# A minibinder against a blue copper domain protein

The starting design was an 86-residue minibinder, modelled with a strand and a helix lying against a blue (type 1) copper domain-containing protein from Burkholderiaceae. All structures and binding outcomes described here were computed, and none was measured.

Target sequence, possibly a single domain of the protein: MLPKILFMGTRVIALAIISSSVWAAEPASVRVRLSDGENGRMSLSLSPSKVAAGPVEFTIENESHTMKHEFMIIRWSGSDVALPYYSKTQQVAEDKLKGLQGIEDLNQREIVTARFSLKPGRYLVFCNEPGHYRSAMYSDLIVGPEN

Starting binder sequence: VASEADKRNYRLAVLFDGEMIEITGRALSAVAAALRIAQLFLRRKMKPGDEAALQTDDGQRFILRLNEDGSLTARSRDTPEDLTAQ

Here is the predicted structure of the unmutated complex.
């Protein structure tokens, strides 16, 4: 149970040191699977790939036995619009992006659960280990209106 | 020898630079969980000298600091575990 935030006018105070997002209901749940894929094609899959706005809980599994992977997320026009990219490092140019969030350097077989608050829009989810974005390691997430 | 059965799930709320997320992971201690969260979420966001606040779901609070030499430290705000390492 997330702590309730009481308004300052009347003090019954259990004030959390870390401010909680106000969540009216259980977060939407998305399973993220990061895998090396087959025949050298990499894979990032989302289940589901469309959710309501607000809190979203991602369960992120690196299924690789050999590689680290990442979960990076940004509001974007869709996977058919390329992110800015540095060819020399073979990575998305993160320093040119605003609002990029993520969970970095997931070890082999690691599972992480993280909750983000997402506004309505189209999001791109990708791995930014060197070479992986251009190896198709990305998927679209559609975030609809709040309910 | 530490075993998987001795690990517990820790849920940490992380606040840094106006961003707040909650992350869950398995670890042997709250401090170990906090340090792992620093690697997973904070490593590329922090500059040397920066601090971030974390709180576990059992109420333990930590300040993470990225030191000038690139190392990360975690200090408990509510329990003096680091003070008992003497």
């Amino acid at each position: 149970m997330l702590p309730k935030i009481l308004f300052m006018g009347t003090r019954v105070i259990a004030l959390a040191i870390i401010s909680s997002s106000v969540w009216a209901a259980e977060p939407a749940s998305v399973r993220v699977r990061l895998s090396d894929g087959e025949n050298g094609r990499m894979s990032l899959s989302l289940s589901p790939s469309k959710v309501a706005a607000g809190p979203v809980e991602f369960t992120i599994e690196n299924e690789s036995h050999t590689m680290k992977h990442e979960f990076m997320i940004i509001r974007w026009s869709g996977s058919d619009v390329a992110l800015p990219y540095y060819s020399k490092t073979q990575q998305v140019a993160e320093d040119k992006l605003k609002g990029l969030q993520g969970i970095e350097d997931l070890n082999q077989r690691e599972i992480v659960t993280a909750r983000f608050s997402l506004k309505p829009g189209r999001y791109l989810v990708f791995c930014n280990e060197p070479g992986h974005y251009r190896s198709a390691m990305y998927s679209d997430l559609i975030v609809g209106p709040e309910n | 020898v530490a075993s998987e059965a001795d690990k517990r799930n820790y849920r940490l709320a992380v606040l840094f630079d106006g961003e707040m997320i909650e992350i869950t992971g398995r670890a042997l201690s709250a401090v170990a969980a906090a340090l792992r969260i620093a690697q997973l979420f904070l490593r590329r966001k922090m500059k040397p000298g920066d601090e971030a606040a974390l709180q576990t779901d059992d109420g333990q609070r930590f300040i993470l600091r990225l030191n000038e030499d690139g190392s990360l430290t975690a200090r408990s705000r509510d329990t003096p575990e680091d003070l008992t390492a003497q």

The binder's second strand paired backbone to backbone with the target, Glu22 with target Arg115 and Thr24 with target Thr113, while Ile21 rested on target Phe116. From the binder's first helix, Leu40 and Phe41 met target Ile103, and Arg36, Arg43 and Arg44 formed salt bridges with acidic target residues. Each step altered the running best, which at first was this design.

## The helix and the edge near target Gln101

In step 1, the p.Arg44Pro variant was predicted to bind far less strongly and was set aside. Binder Arg44 had formed salt bridges with target Glu70, Glu94 and Glu104, whereas the proline variant could not be placed reliably on the target. Proline removes the positive charge and tends to disrupt a helix, and either effect could have contributed.

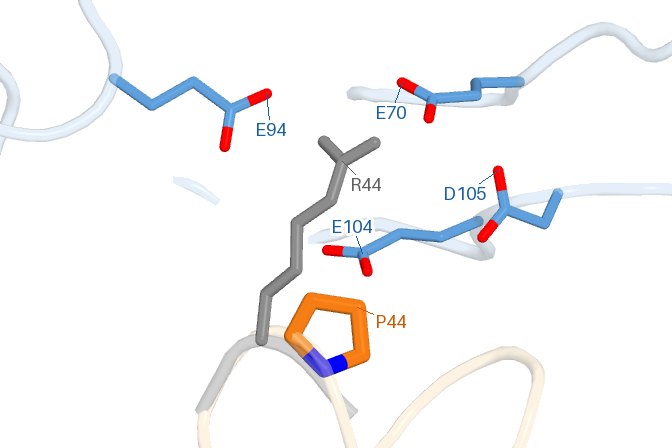
The p.Arg44Pro variant overlaid on the earlier pose, with the old side chain gray, the new one orange, and target Glu70, Glu94, Glu104 and Asp105 blue. Dashes in these pictures mark polar contacts in a single prediction; the discussion ignores those that don't recur across predictions.

Step 2 flagged p.Leu40Val as far looser in prediction than the running best, and it was dropped. Binder Leu40 had nestled against target Ile103 and Leu106, with a backbone hydrogen bond to target Glu104. With valine, no dependable arrangement emerged. Being shorter and branched close to the backbone, valine probably filled the space poorly and suited the helix less well.

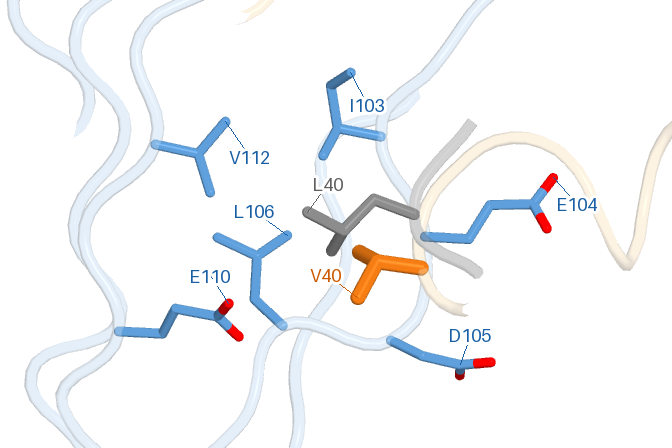
The p.Leu40Val variant overlaid on the earlier pose, near target Ile103, Glu104, Leu106 and Val112.

With p.Phe41Tyr in step 3, the modelled complex seemed just as tightly bound, so the starting design remained the running best. Both rings lay against target Ile103, suggesting room for the added hydroxyl. The binder shifted and its Met20 reached target Ile18, without evident benefit.

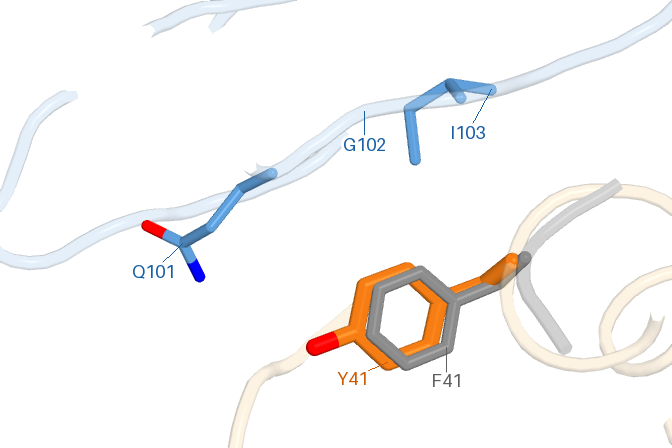
The p.Phe41Tyr change beside target Gln101, Gly102 and Ile103.

The p.Glu19Arg variant of step 4 was expected to bind less strongly and was not kept. Glu19, on the binder's second strand, had only grazed target Gln101, yet arginine left the binder's placement uncertain. Reversing the charge may have mattered, but so faint a contact did not explain the loss.

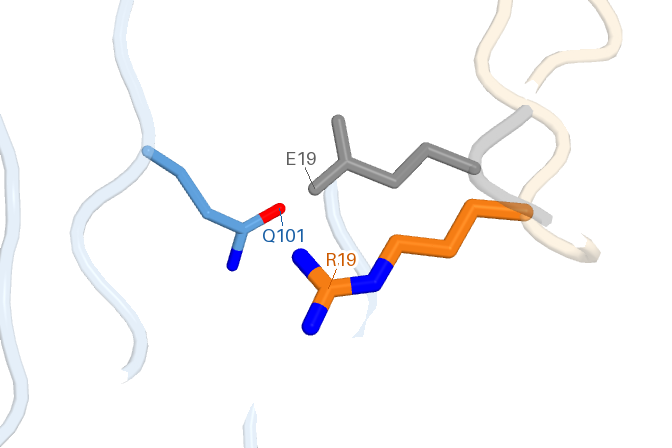
The p.Glu19Arg change beside target Gln101.

## The pairing strand and its surroundings

Step 5 marked p.Glu22Ile as tighter in prediction than the running best, and it was carried forward. Binder Glu22 had lain against target Trp23 and Arg115, forming a salt bridge with the latter. Isoleucine gave up that bridge, kept the packing and the backbone hydrogen bond, and also reached target Val22. As the binder shifted, its Thr24 gained a hydrogen bond to target Thr113 and its Asp57 met target Trp23. Covering this largely nonpolar patch was plausibly worth more than the charge pair, and isoleucine also sits well in strands.

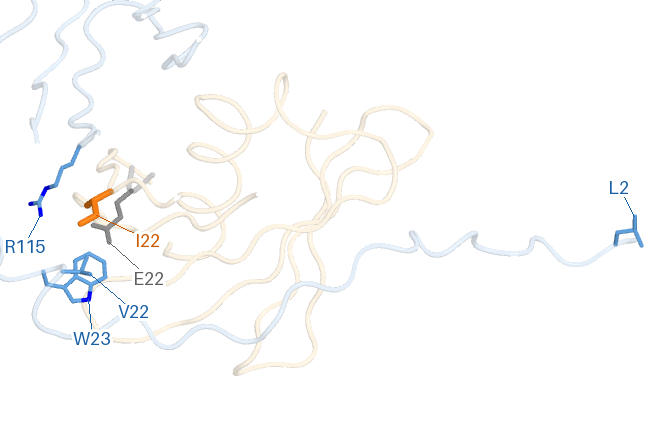
The p.Glu22Ile change among target Leu2, Val22, Trp23 and Arg115.

With p.Asp82Val in step 6, the computed complex seemed far more tightly bound, and this variant became the running best. Neither residue, on the binder's sixth strand, made lasting contact with the target, and binder Ala13 lost its contact with target Ile18. The contacts did not account for the gain, although valine's preference for strands may have steadied the binder's own fold.

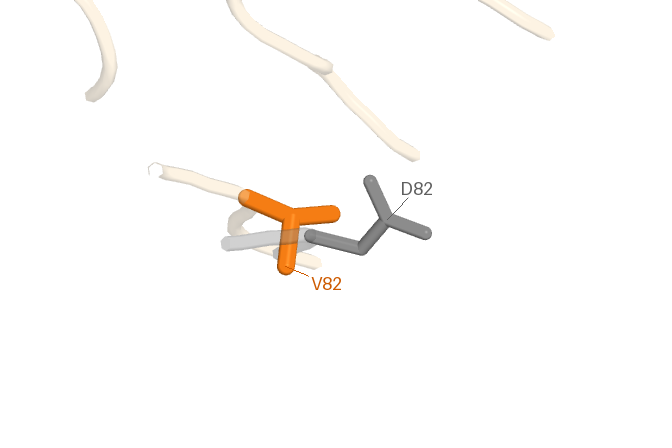
The p.Asp82Val change, with no target residue near enough to be drawn.

In step 7, the p.Ile21Val variant was predicted to bind about as strongly, and isoleucine stayed. In the running best, binder Ile21 only brushed target Arg115 and Phe116, while valine settled against Phe116. The site apparently accepted a slightly smaller nonpolar group.

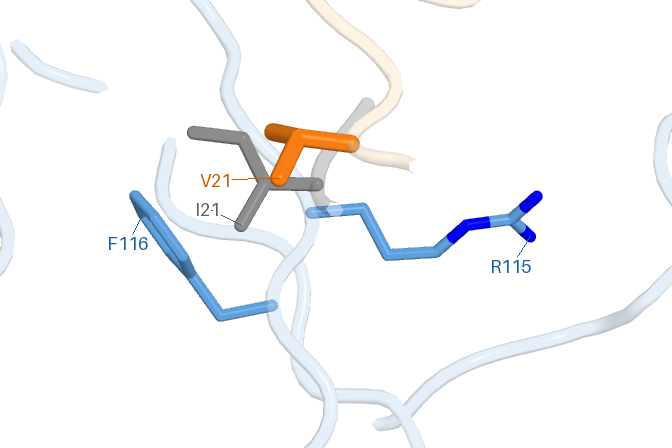
The p.Ile21Val change beside target Arg115 and Phe116.

Step 8 paired p.Arg44His with p.Lys45Leu, a combination computed to be looser than the running best and left behind. In a shifted pose, binder His44 lay against target Glu104 and hydrogen-bonded to it, but arginine's salt bridges to target Glu94 and Glu104 were gone. Binder Leu45 lost lysine's faint contact with target Gln101. Removing positive charge beside an acidic patch was a likely cause, though the two changes could not be separated.

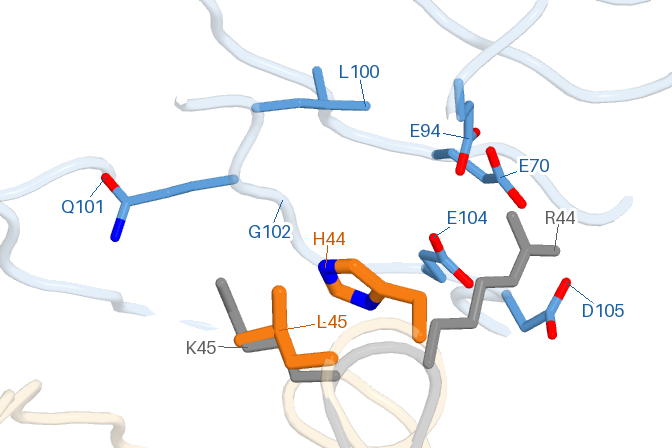
The p.Arg44His and p.Lys45Leu changes near target Glu70, Glu94, Gln101 and Glu104.

With p.Thr56Phe in step 9, the modelled complex seemed far more loosely bound, and threonine was retained. Either residue, on the binder's third strand, merely skimmed target Trp23. The differences appeared in the binder's helix: Leu40 exchanged target Leu106 and Val112 for Glu104, Phe41 left target Ile103 for Phe116, and Arg43 gained a salt bridge to target Glu104. The bulky ring may have disturbed the helix's nonpolar fit indirectly.

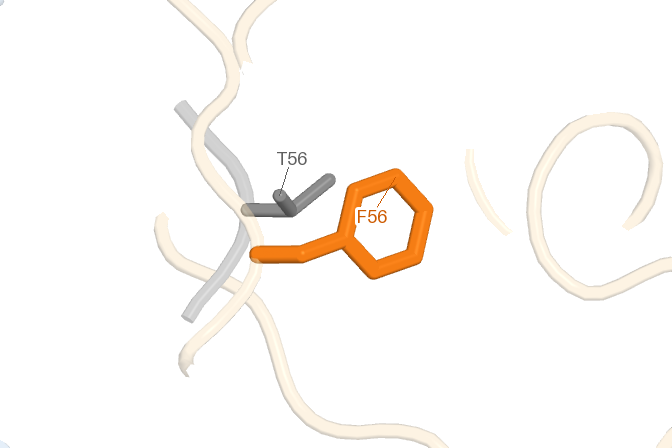
The p.Thr56Phe change, with no target residue within drawing distance.

Step 10 flagged p.Thr24Ser as tighter in prediction, making it the new running best. Binder Ser24 preserved threonine's hydrogen bonding with target Thr113, including the strand pairing, and added a bond to the same residue involving the backbone. Losing the methyl group perhaps allowed a better hydrogen-bonding geometry.

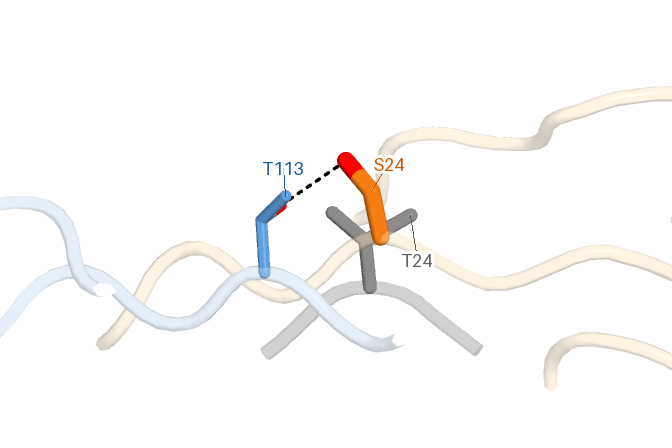
The p.Thr24Ser change beside target Thr113.

The p.Ile21Met variant of step 11 was expected to bind about as strongly and was not adopted. Binder Ile21 now rested against target Arg115 and Phe116, and methionine did the same. Together with the valine result, this suggested that the exact shape of the nonpolar side chain mattered little.

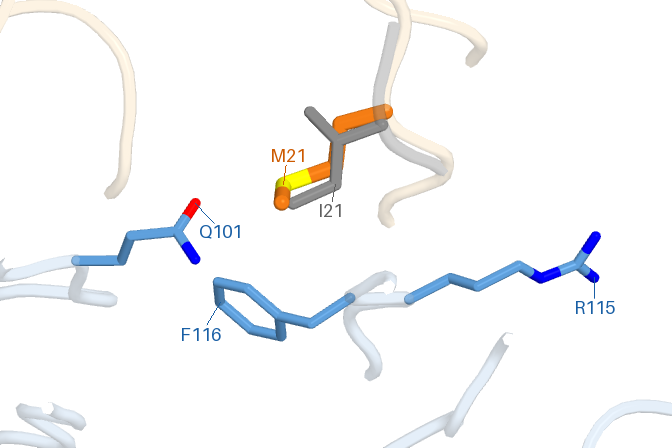
The p.Ile21Met change near target Gln101, Arg115 and Phe116.

## The flanks of the pairing strand

In step 12, p.Arg36Met was computed to be far looser than the running best and was discarded. From the binder's helix, Arg36 had formed a salt bridge with target Glu110 and a hydrogen bond to the backbone of target Asp105. Methionine scarcely reached Glu110, and binder Leu40 lost target Val112. A long side chain apparently was not enough without arginine's charge and hydrogen-bond donors.

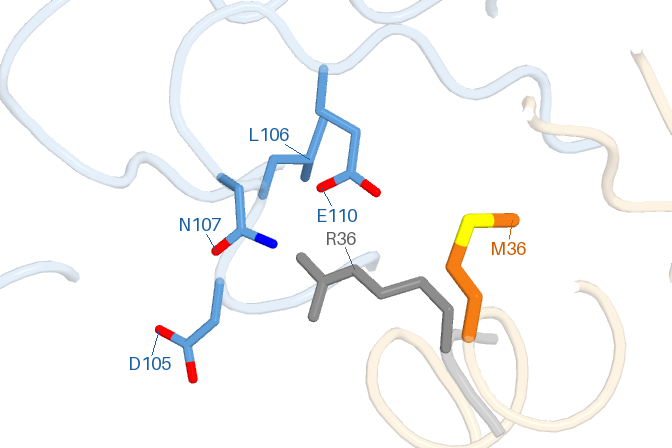
The p.Arg36Met change near target Asp105, Leu106, Asn107 and Glu110.

With p.Ala13Arg in step 13, the predicted complex seemed far more loosely bound, so alanine stayed. Ala13, on the binder's first strand, had sat against target Trp23, whereas arginine found no consistent partner. The binder moved, its Arg11 losing both packing and hydrogen bonding with target Trp23 and its Met20 losing target Val22. Arginine was probably too large or too polar for this close approach.

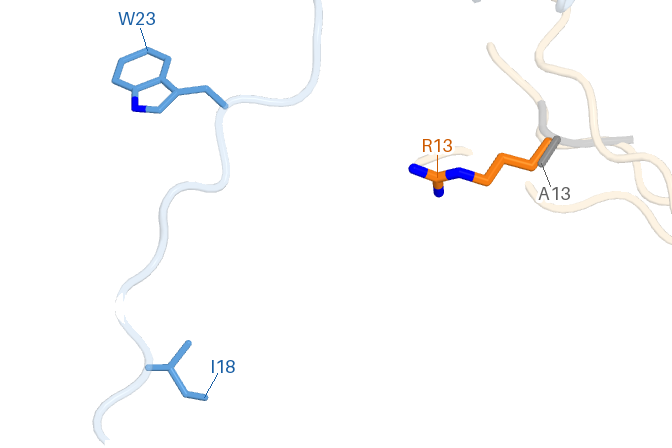
The p.Ala13Arg change near target Ile18 and Trp23.

In step 14, the variant combining p.Gly25Leu and p.Phe41Tyr was predicted to bind more strongly, and both changes were carried forward. Binder Leu25, like glycine, made only glancing contact with target Ile111, and binder Tyr41 kept the ring against target Ile103. Elsewhere, binder Glu51 gained contact with target Ile13. Tyrosine alone had been neutral in step 3, hinting that replacing a flexible glycine steadied the strand. That comparison involved an earlier design, however, and leucine was never tried alone.

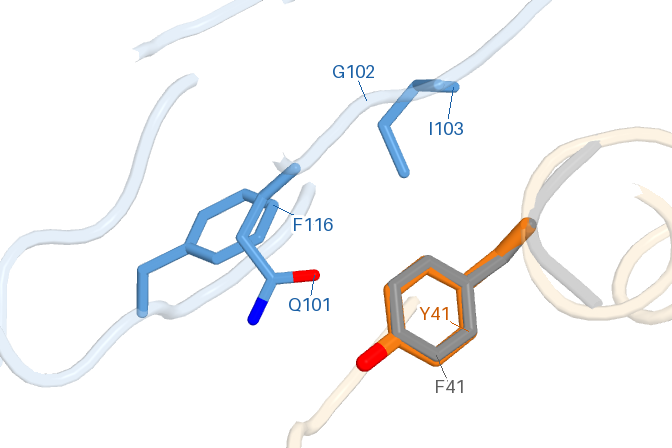
The p.Phe41Tyr change near target Gln101, Gly102, Ile103 and Phe116.

## The target's amino-terminal segment

Step 15 marked p.Arg77Lys as indistinguishable in prediction from the running best, which kept its arginine. In a binder loop, Arg77 had hardly reached target Leu15, while lysine lay against it. The charge was conserved, and the closer contact seemed to add little.

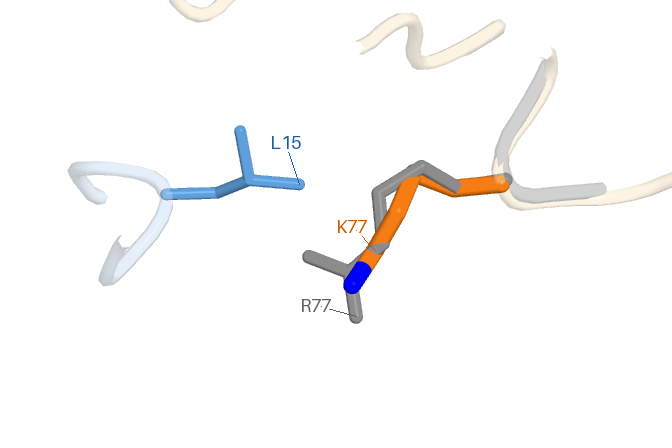
The p.Arg77Lys change beside target Leu15.

With p.Leu15Phe in step 16, the modelled complex seemed just as tightly bound, and the change was not kept. The binder's own Leu15, on its first strand, had rested on target Ala16. Phenylalanine also covered target Ile18, but the wider contact brought no evident advantage.

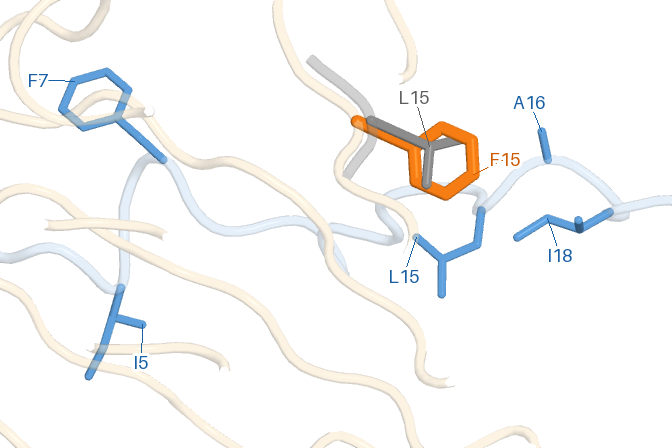
The p.Leu15Phe change near target Ile5, Phe7, Leu15, Ala16 and Ile18.

The p.Asp57Glu variant of step 17 was expected to bind about as strongly, leaving the running best in place. From a binder loop, both acidic residues leaned on target Trp23, so the extra methylene group apparently made little difference.

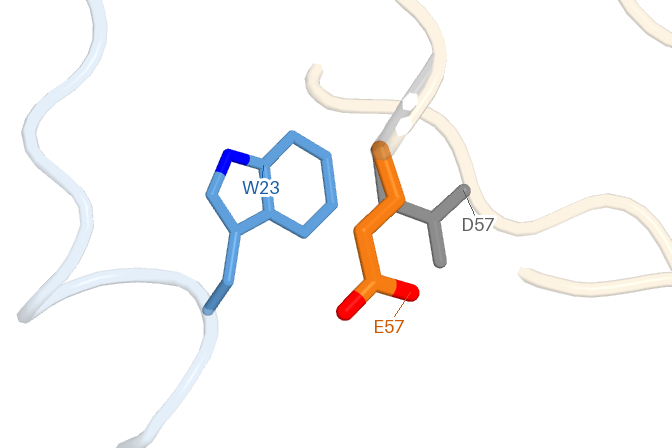
The p.Asp57Glu change beside target Trp23.

In step 18, p.Leu15Ser was computed to be indistinguishable from the running best and was passed over. Serine traded leucine's packing against target Ala16 for slight contact with target Ala14 and Leu15, and binder Arg44 lost its hydrogen bond to the backbone of target Leu100. Since both a large ring and a small polar group were tolerated, binder position 15 probably contributed little.

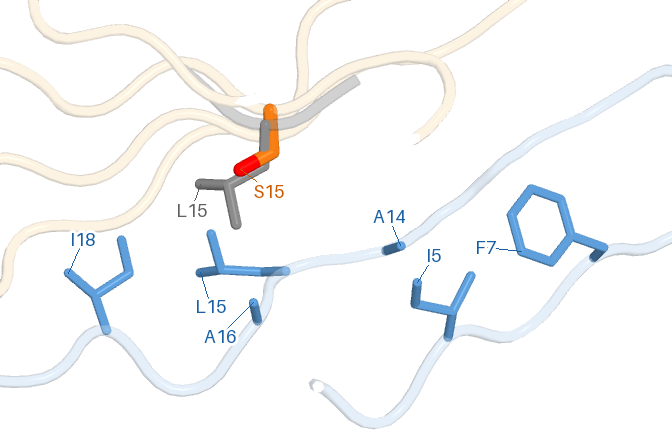
The p.Leu15Ser change near target Ala14, Leu15, Ala16 and Ile18.

With p.Arg65Ser in step 19, the predicted complex seemed just as tightly bound, and arginine remained. Neither residue, on the binder's fourth strand, consistently engaged the target. Binder Glu51 lost its contact with target Ile13, which suggested that this contact was dispensable.

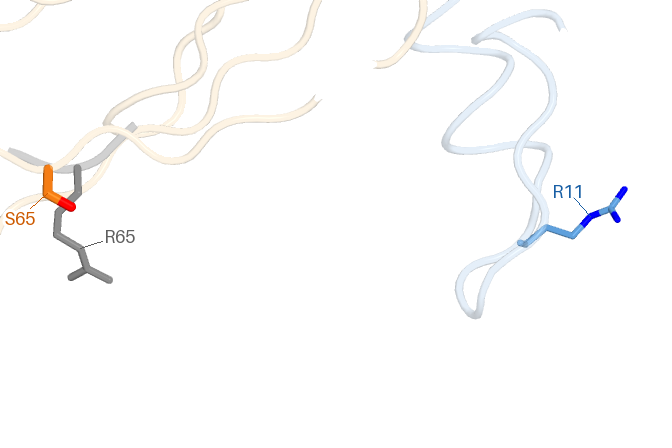
The p.Arg65Ser change near target Arg11.

## The interface as a whole

The best design overall came from step 14 and was predicted to bind far more strongly than the start, with a confidently modelled interface. It carried p.Glu22Ile, p.Thr24Ser, p.Gly25Leu, p.Phe41Tyr and p.Asp82Val.

Final binder sequence: VASEADKRNYRLAVLFDGEMIIISLRALSAVAAALRIAQLYLRRKMKPGDEAALQTDDGQRFILRLNEDGSLTARSRDTPEVLTAQ

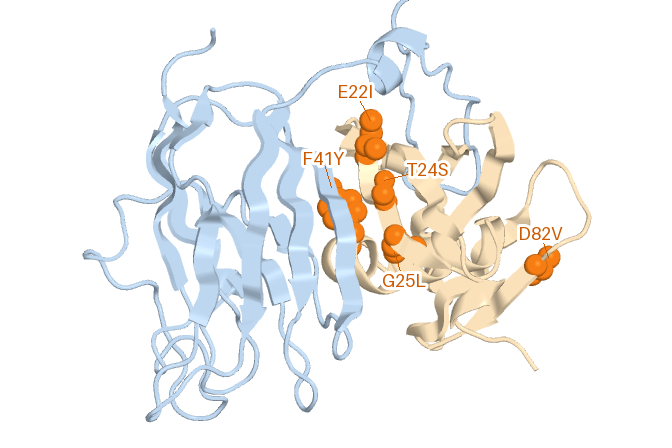
The whole final complex, with the target pale blue, the binder pale orange and the side chains that differ from the start as orange spheres.

The predictions favored a binder helix that joined positive charge to a close nonpolar fit. Binder Arg36 faced target Glu110, and binder Arg44 faced target Glu94 and Glu104. Between them, binder Leu40 fitted against target Ile103, Leu106 and Val112, with either phenylalanine or tyrosine at binder position 41.

They also favored a strand paired with the backbone of target Thr113 and Arg115, bearing nonpolar isoleucine at binder position 22 and a small, hydrogen-bonding serine at 24. Beside target Trp23, alanine was much preferred to arginine at binder position 13. Valine at binder position 82 was strongly favored despite lying outside the interface, and leucine at 25 was favored in combination with tyrosine at 41. Binder position 21 accepted each nonpolar residue tried, and positions 15, 57, 65 and 77 tolerated their replacements.

The binder changes to avoid, by these predictions, were removing the positive charge at 36 or 44, putting proline in the helix, shortening Leu40, reversing the charge at 19, and introducing a bulky side chain at 13 or 56.